# Side-chain substitutions in a minibinder against an Hpt domain-containing protein

The target is an Hpt domain-containing protein from Gammaproteobacteria.

Target sequence: MATDNENRIDVVDPLARKLVGKYLDNRRDDVGKLTQAVTEADFETIRVTGHNLYGSGAAYGFEEISGIGAGIERAAESRDVPAIQQLIADLRGLLTRLGVG

Starting minibinder: SPPVFRPFKGPLRRILEATYDTQVRDARRASPETARKLLLSGFENMARDLPDELTPEQVDKIGKAFRDKADEIVRAQ

A model of the two together, with the target as the first chain:
């Protein structure tokens, strides 16, 4: 039996689809926020945004968003700009591939 | 899980409960000041994602659950 989706929101449900769509749209806005925060060297905004991605991704069925968020938080704590930029690119690519909203 | 979440439909209630449980777990591991920041910031971030159909009163009741838990955790220390 297929078990890959047991702990994920069922996107066949219209309400769940709407929630996921809005969630992903807001995460696309977060990519812009992170990008600007890098140019301003605002590592606290980067850290908090990363923490919030980590805290929300799994609840919406996106473990990969949670993983990227944790990485962003850690990289911000060490002020590792190249790592932050790569993780922002990873998030942008993931959101493009998901395309549900 | 806070009783304020019970009236919400299954997918939304599941998201509220999962987010709340995660934030509470992290807050319990943190200092009191950090715990409060985590719960308040976690609610503010989640509120951006809530459906537009929720009334301000409903959103405020959800936020109160996070604030009350933060106060409880701080008092316990």
């Amino acid at each position: 039996m297929a078990t890959d989706n047991e702990n994920r929101i069922d996107v066949v449900d219209p309400l769940a689809r709407k929630l996921v769509g809005k969630y992903l749209d807001n995460r696309r806005d977060d990519v812009g926020k992170l990008t600007q925060a890098v140019t301003e060297a605002d590592f606290e905004t980067i850290r908090v945004t990363g923490h919030n991605l980590y805290g929300s991704g799994a609840a919406y069925g996106f473990e990969e968003i949670s993983g990227i968020g944790a990485g962003i938080e850690r990289a911000a704590e060490s002020r590792d700009v190249p790592a932050i930029q790569q993780l922002i690119a990873d998030l942008r690519g993931l959101l493009t591939r998901l395309g549900v909203g | 899980s806070p009783p304020v979440f019970r009236p919400f439909k299954g997918p939304l209630r599941r998201i509220l409960e999962a987010t709340y449980d995660t934030q509470v777990r992290d807050a319990r591991r943190a200092s009191p000041e950090t715990a409060r920041k985590l719960l308040l910031s976690g609610f503010e971030n989640m509120a951006r994602d809530l459906p537009d159909e929720l009334t301000p009163e409903q959103v405020d009741k959800i936020g109160k659950a996070f604030r009350d838990k933060a106060d409880e955790i701080v008092r316990a220390q």

All structures and outcomes described here are computed predictions, and none was measured in an experiment.

## Step 1: L12V and D49E

With L12V and D49E together, predicted binding was weaker than for the starting design, which remained the baseline. The binder's Leu12, in helix 1, had rested against target Leu19, which the shorter valine only grazed. In helix 2, Glu49 kept the aspartate's hydrogen bond to target Asn26 and salt bridge to Arg27, but neighboring Arg48 lost its salt bridge to target Asp30. Either substitution could have been responsible.

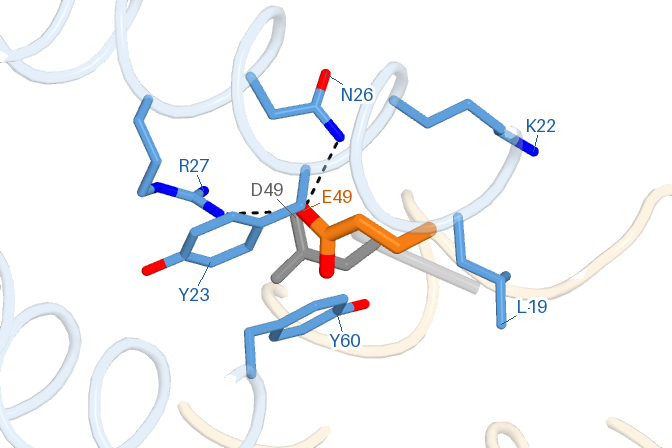
D49E near target Lys22, Tyr23, Asn26, Arg27 and Tyr60, with the old side chain in gray, the new one in orange and target residues in blue. Each close-up shows one of several predicted models, with close polar atoms joined by dashes; the discussion ignores those that don't recur across predictions.

## Step 2: D49R

D49R alone was predicted to be severely damaging and was discarded. The binder's Asp49 had lain against target Tyr23 while bonding to Asn26 and Arg27, whereas the arginine variant could not be placed reliably on the target. Reversing the charge probably turned an attraction to Arg27 into a repulsion.

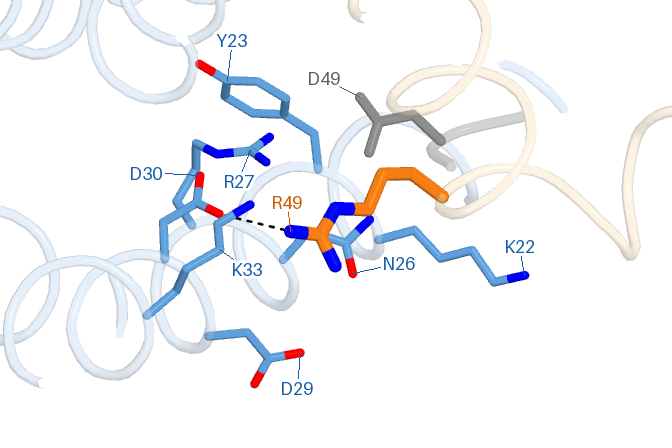
D49R beside target Tyr23, Asn26, Arg27 and Asp30.

## Step 3: D49K and L50F

Combining D49K with L50F gave a large predicted loss, and neither was kept. No dependable binding arrangement emerged. Lysine, like arginine, put a positive charge where the binder had paired with target Arg27. The loop residue Leu50 had bonded to target Lys22 through its backbone, and the effect of phenylalanine there could not be separated out.

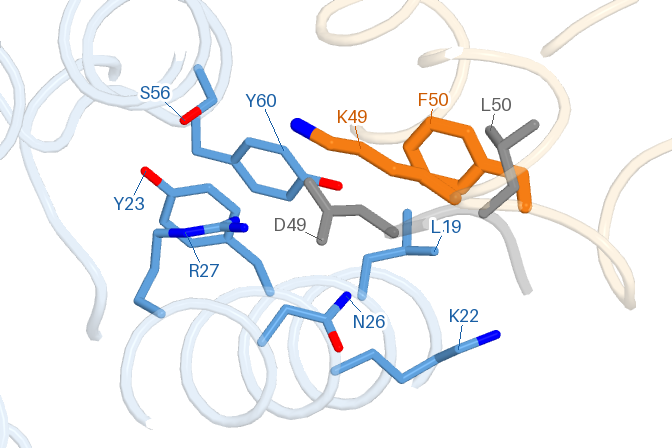
D49K and L50F with target Leu19, Lys22, Tyr23, Asn26 and Arg27.

## Step 4: Q23L and L50K

The variant carrying Q23L and L50K was expected to be a much weaker binder, so the baseline stood. Binder position 23, in helix 1, was marginal to the interface with either side chain. Lys50 lost the backbone hydrogen bond to target Lys22, and binder Asp52 lost its salt bridge to the same residue. A new positive charge may have unsettled the loop beside that lysine, though Q23L could also have contributed.

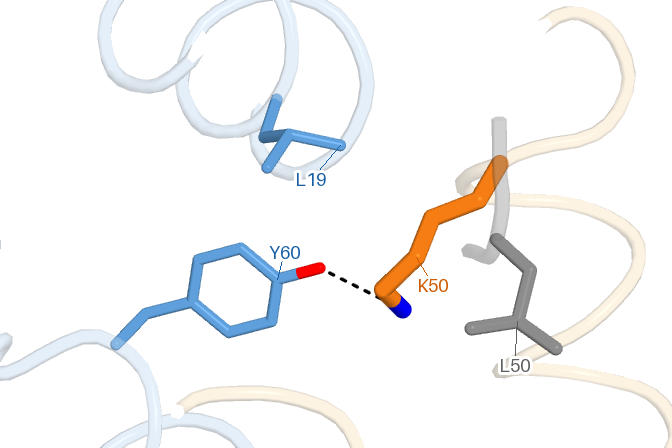
L50K with target Leu19 and Tyr60.

## Step 5: L50Y and D52Y

L50Y with D52Y was computed to be highly unfavorable and was dropped. Both original loop residues had engaged target Lys22, Leu50 through its backbone and Asp52 through its charge. With tyrosines in their place, the binder's position became uncertain. Losing the acid and crowding the loop with rings were both plausible causes.

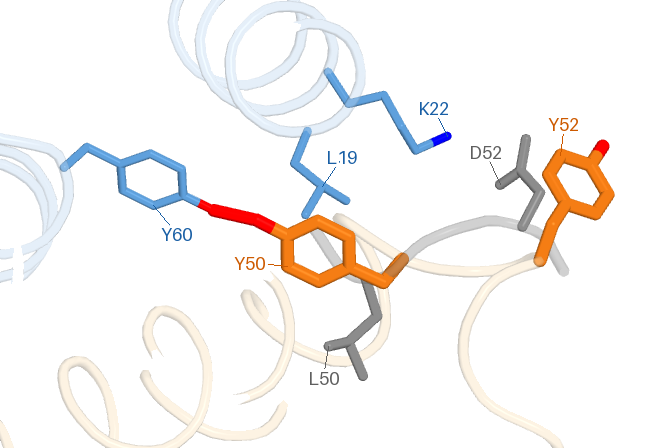
L50Y and D52Y near target Leu19, Lys22 and Tyr60.

## Step 6: P11R and D49Y

Predicted binding was weaker with P11R and D49Y, and the baseline did not change. In helix 1, Arg11 gave up the proline's contact with target Leu15, kept Ala16 and reached the backbone of Tyr60. Tyr49 spread over target Lys22, Tyr23, Asn26 and Tyr60, but made a hydrogen bond to Arg27 in place of the salt bridge. The binder also shifted, separating its Leu12 from target Leu19 and its Asn45 from target Asn52. The new contacts apparently did not compensate.

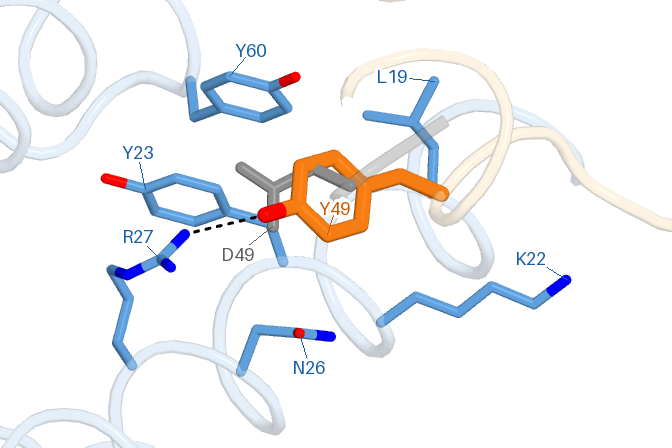
D49Y among target Lys22, Tyr23, Asn26, Arg27 and Tyr60.

## Step 7: P11K and D49R

P11K paired with D49R was a large predicted loss and went no further. The modelling found no trustworthy placement, so the lysine's contacts could not be compared with those of Pro11 on target Leu15 and Ala16. D49R had done the same alone, leaving little to learn about P11K except that it offered no rescue.

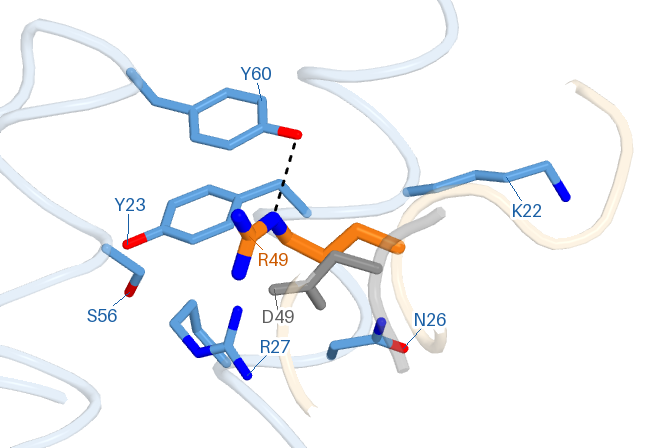
D49R with target Lys22, Tyr23, Asn26, Arg27 and Tyr60.

## Step 8: R14N and D49T

Together, R14N and D49T were predicted to be very damaging, and both were set aside. The complex again lacked a well-defined arrangement. The binder's Arg14, in helix 1, had made no consistent target contact, so suspicion fell on Thr49, which could not form a salt bridge with target Arg27. An indirect effect of R14N remained possible.

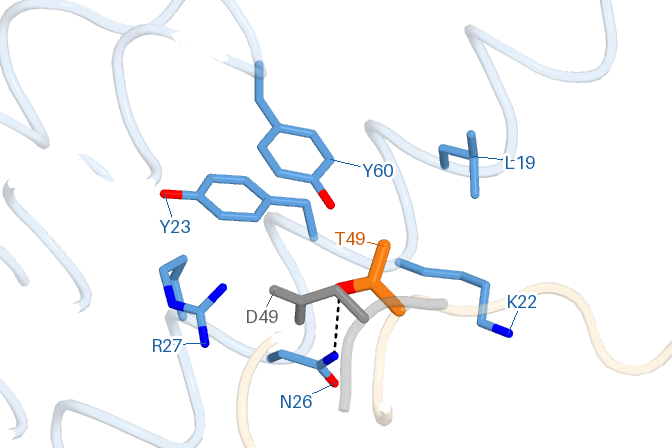
D49T facing target Lys22, Tyr23, Asn26 and Arg27.

## Step 9: Q23H and E53L

Q23H and E53L made predicted binding far weaker, leaving the baseline in place. The binder's His23 settled against target Gly55, while Leu53 traded the glutamate's salt bridge with target Lys18 for contact with Leu19. Nearby, binder Pro51 came off Leu19 and Leu50 lost its backbone bond to Lys22. The new leucine may have pulled the loop out of position, although the histidine's share was unknown.

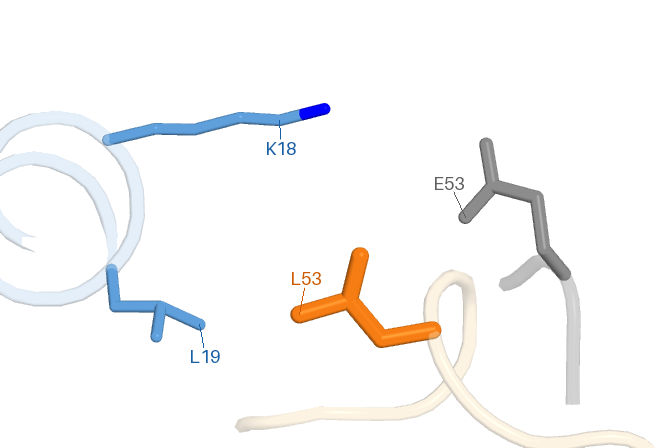
E53L near target Lys18 and Leu19, with the old binder laid onto the new pose.

## Step 10: P11N

On its own, P11N was computed to be unfavorable and was not retained. Asparagine formed a hydrogen bond to target Asp13 but abandoned the proline's packing on Leu15 and Ala16. Binder Ile15 also lost touch with target Leu19. This nonpolar patch seemed to suit a compact hydrophobic ring better than a polar amide.

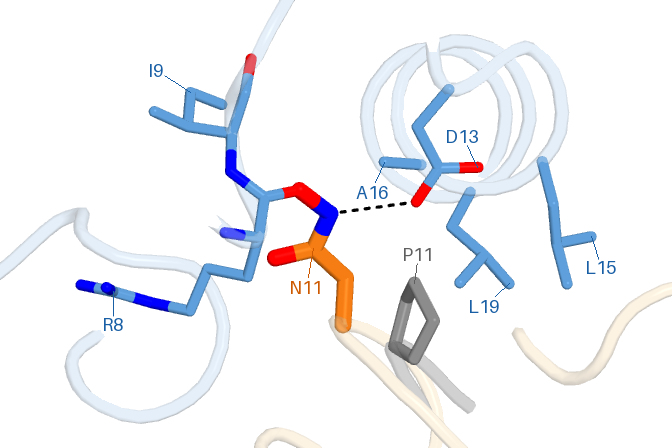
P11N beside target Ile9, Asp13, Leu15 and Ala16.

## Step 11: I15A

I15A produced a large predicted loss, so isoleucine stayed. In helix 1, the binder's Ile15 had spanned target Leu19 and Tyr60, whereas alanine reached only Tyr60. Binder Ala18 also lost its contact with target Ala59. Trimming the side chain probably left a hydrophobic space unfilled and loosened the helix's fit.

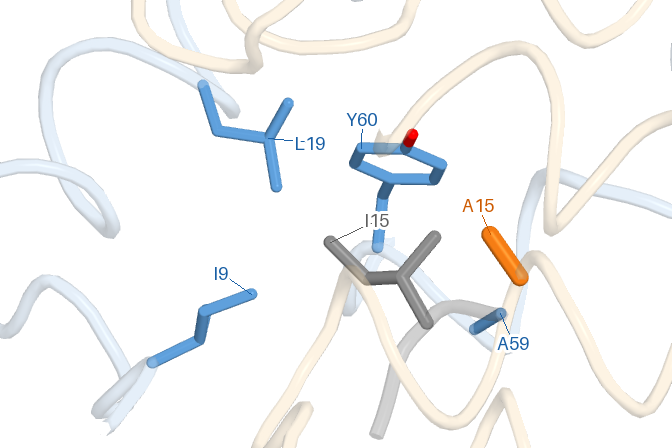
I15A with target Ile9, Leu19, Ala59 and Tyr60.

## Step 12: R14D and D49H

With R14D and D49H, the design was expected to be a far weaker binder and was passed over. No reliable complex was obtained. Histidine lacked the negative charge that binder Asp49 had offered target Arg27, a likely contributor, but the simultaneous charge reversal at binder position 14 prevented a firm assignment.

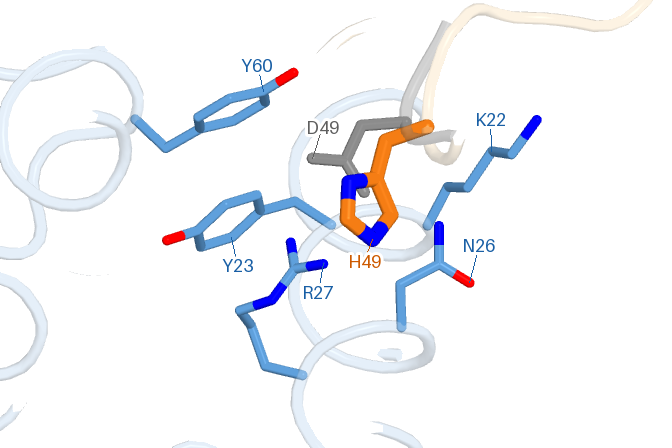
D49H near target Tyr23, Asn26 and Arg27, with the variant laid onto the earlier design's pose.

## Step 13: N45Q and D49E

The combination of N45Q and D49E was computed to be strongly unfavorable, and the starting design remained the baseline. In helix 2, Gln45 kept the contact with target Asn52, added Arg27 and hydrogen-bonded to Ser56. Glu49 preserved the aspartate's partners. However, binder Leu12 left target Leu19, and binder Arg48 lost its salt bridge to target Asp30, as in the earlier Glu49 variant. The longer side chains may have disturbed the spacing across the interface.

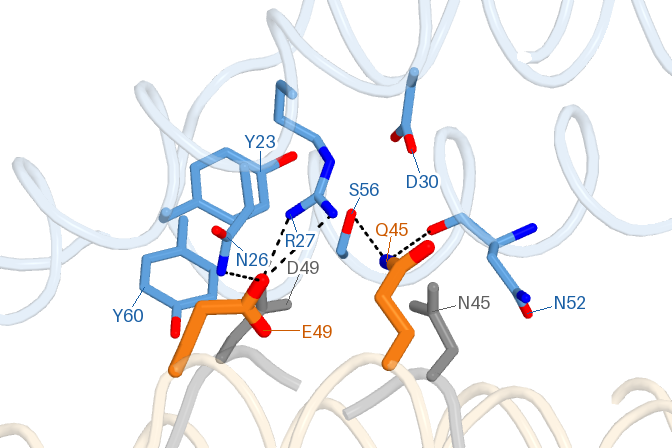
D49E and N45Q among target Tyr23, Asn26, Arg27, Asp30, Asn52 and Ser56.

## Step 14: Y20F and D26S

Y20F and D26S gave a predicted gain and formed the new baseline. Their own contacts did not explain it: binder position 20 had no lasting target contact before or after, and position 26 still only brushed target His51 and Tyr54. Elsewhere in helix 1, Thr22 now lay against target Tyr54 and Gly55, and Gln23 hydrogen-bonded to His51. The pair may have let the helix sit closer, but neither substitution was tested alone.

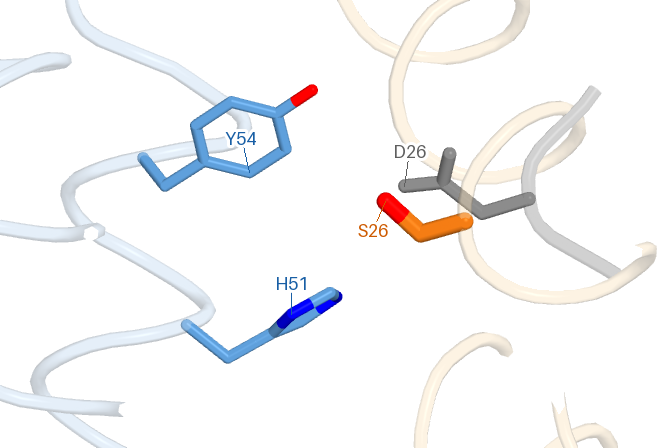
D26S next to target His51 and Tyr54.

## Step 15: L38W

L38W was predicted to be advantageous and was added to the baseline. In helix 2, the binder's Leu38 had touched only target His51, while tryptophan also covered Arg47 and Val48. Its broad ring probably buried more surface, since it can lie against valine, histidine and the nonpolar stretch of an arginine side chain.

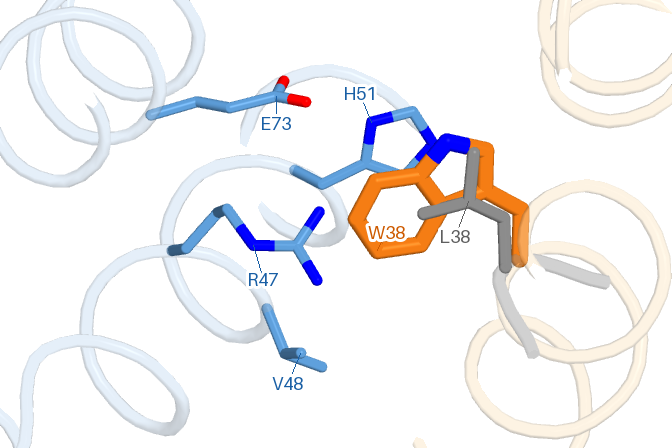
L38W with target Arg47, Val48, His51 and Glu73.

## Step 16: V59I

V59I was predicted to be tolerated, with essentially no change from the baseline, and was not carried forward. Neither valine nor isoleucine at this position in the binder's helix 3 made steady contact with the target, consistent with an extra methylene making little difference.

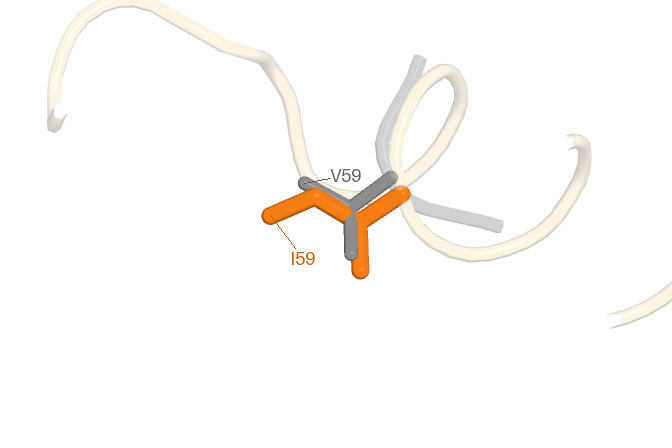
V59I, with no target residue close enough to be drawn.

## Step 17: E53D

Predicted binding was about the same with E53D, and the baseline kept its glutamate. The shorter aspartate lost the binder loop's salt bridge to target Lys18, which suggested that this pairing contributed little. It also made the loss of that bridge alone an unlikely explanation for the result with Q23H and E53L.

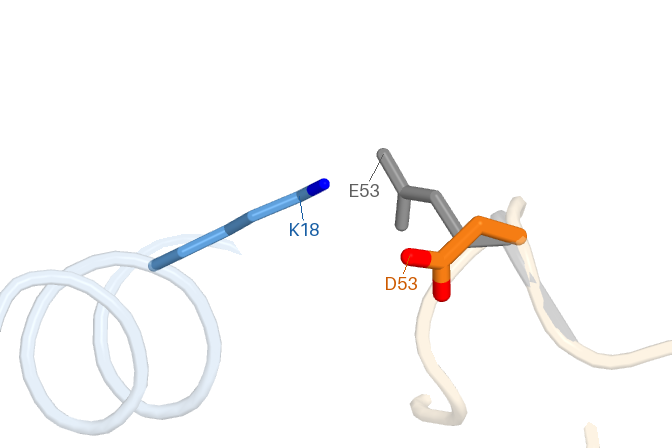
E53D and target Lys18.

## Step 18: T19I and T22F

With T19I and T22F, predicted binding was stronger than the baseline's, and both were kept. In helix 1, Thr19 had only skimmed target Gly55 and Ala59, whereas Ile19 sat against Ser56 and Ala59. Phe22 retained the threonine's contacts with target Tyr54 and Gly55 and added His51. Larger nonpolar side chains plausibly filled the space over these small residues and met the adjoining rings, though the credit could not be divided.

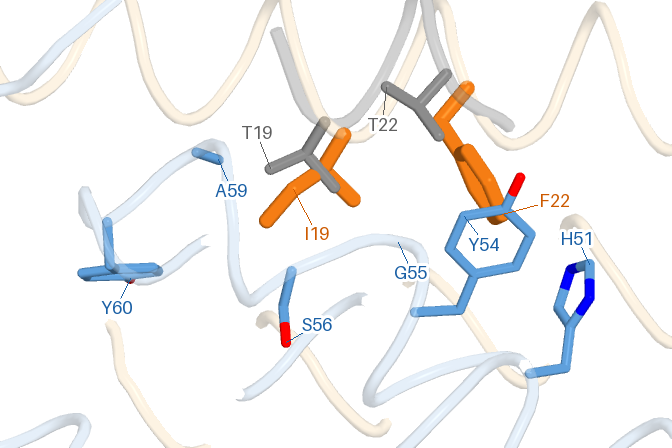
T22F and T19I with target His51, Tyr54, Gly55, Ser56 and Ala59.

## The final design

The best design overall carried T19I, Y20F, T22F, D26S and L38W. It was expected to be a much stronger binder than the starting design, and its interface was modelled with confidence.

Final sequence: SPPVFRPFKGPLRRILEAIFDFQVRSARRASPETARKWLLSGFENMARDLPDELTPEQVDKIGKAFRDKADEIVRAQ

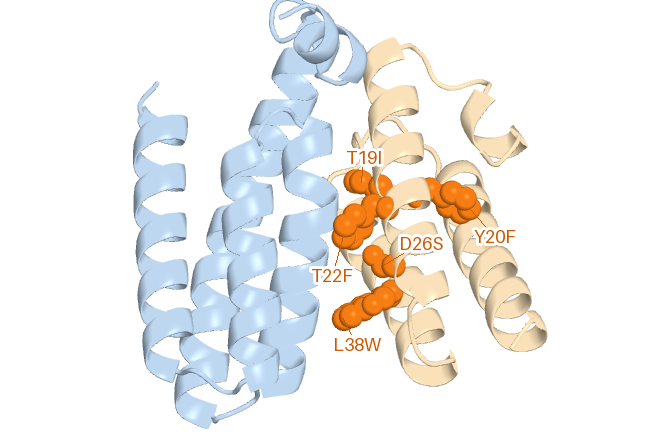
The final complex, with the target in pale blue, the binder in pale orange and side chains that differ from the start as orange spheres.

## What the predictions favor against this target

Along binder helix 1, the predictions favor nonpolar packing: Pro11 on target Leu15 and Ala16, Leu12 on Leu19, and a full-sized Ile15 between Leu19 and Tyr60. Further along, they favor Ile19 and Phe22, tested as a pair, over the target surface running from His51 to Ala59. In helix 2, they favor a large aromatic side chain at position 38, covering target Arg47, Val48 and His51.

The polar part of the interface appears to need a short acid at binder position 49, facing target Asn26 and Arg27. Every variant that replaced Asp49 had weaker predicted binding, even with glutamate, although only arginine was tested alone. The predictions also favor retaining binder Asn45 on target Asn52, Arg48 paired with Asp30, and the loop in which Leu50 and Asp52 hold Lys22, though that evidence comes from combined substitutions. Conservative changes at binder positions 53 and 59 made little difference.

The clearest things to avoid are a positive charge at position 49, a small side chain at 15 and a polar amide at 11. Aromatic or basic replacements at position 50 also appeared only in variants with large predicted losses. Extra contacts helped the predictions when they added to the existing interface, and did not make up for displacing it.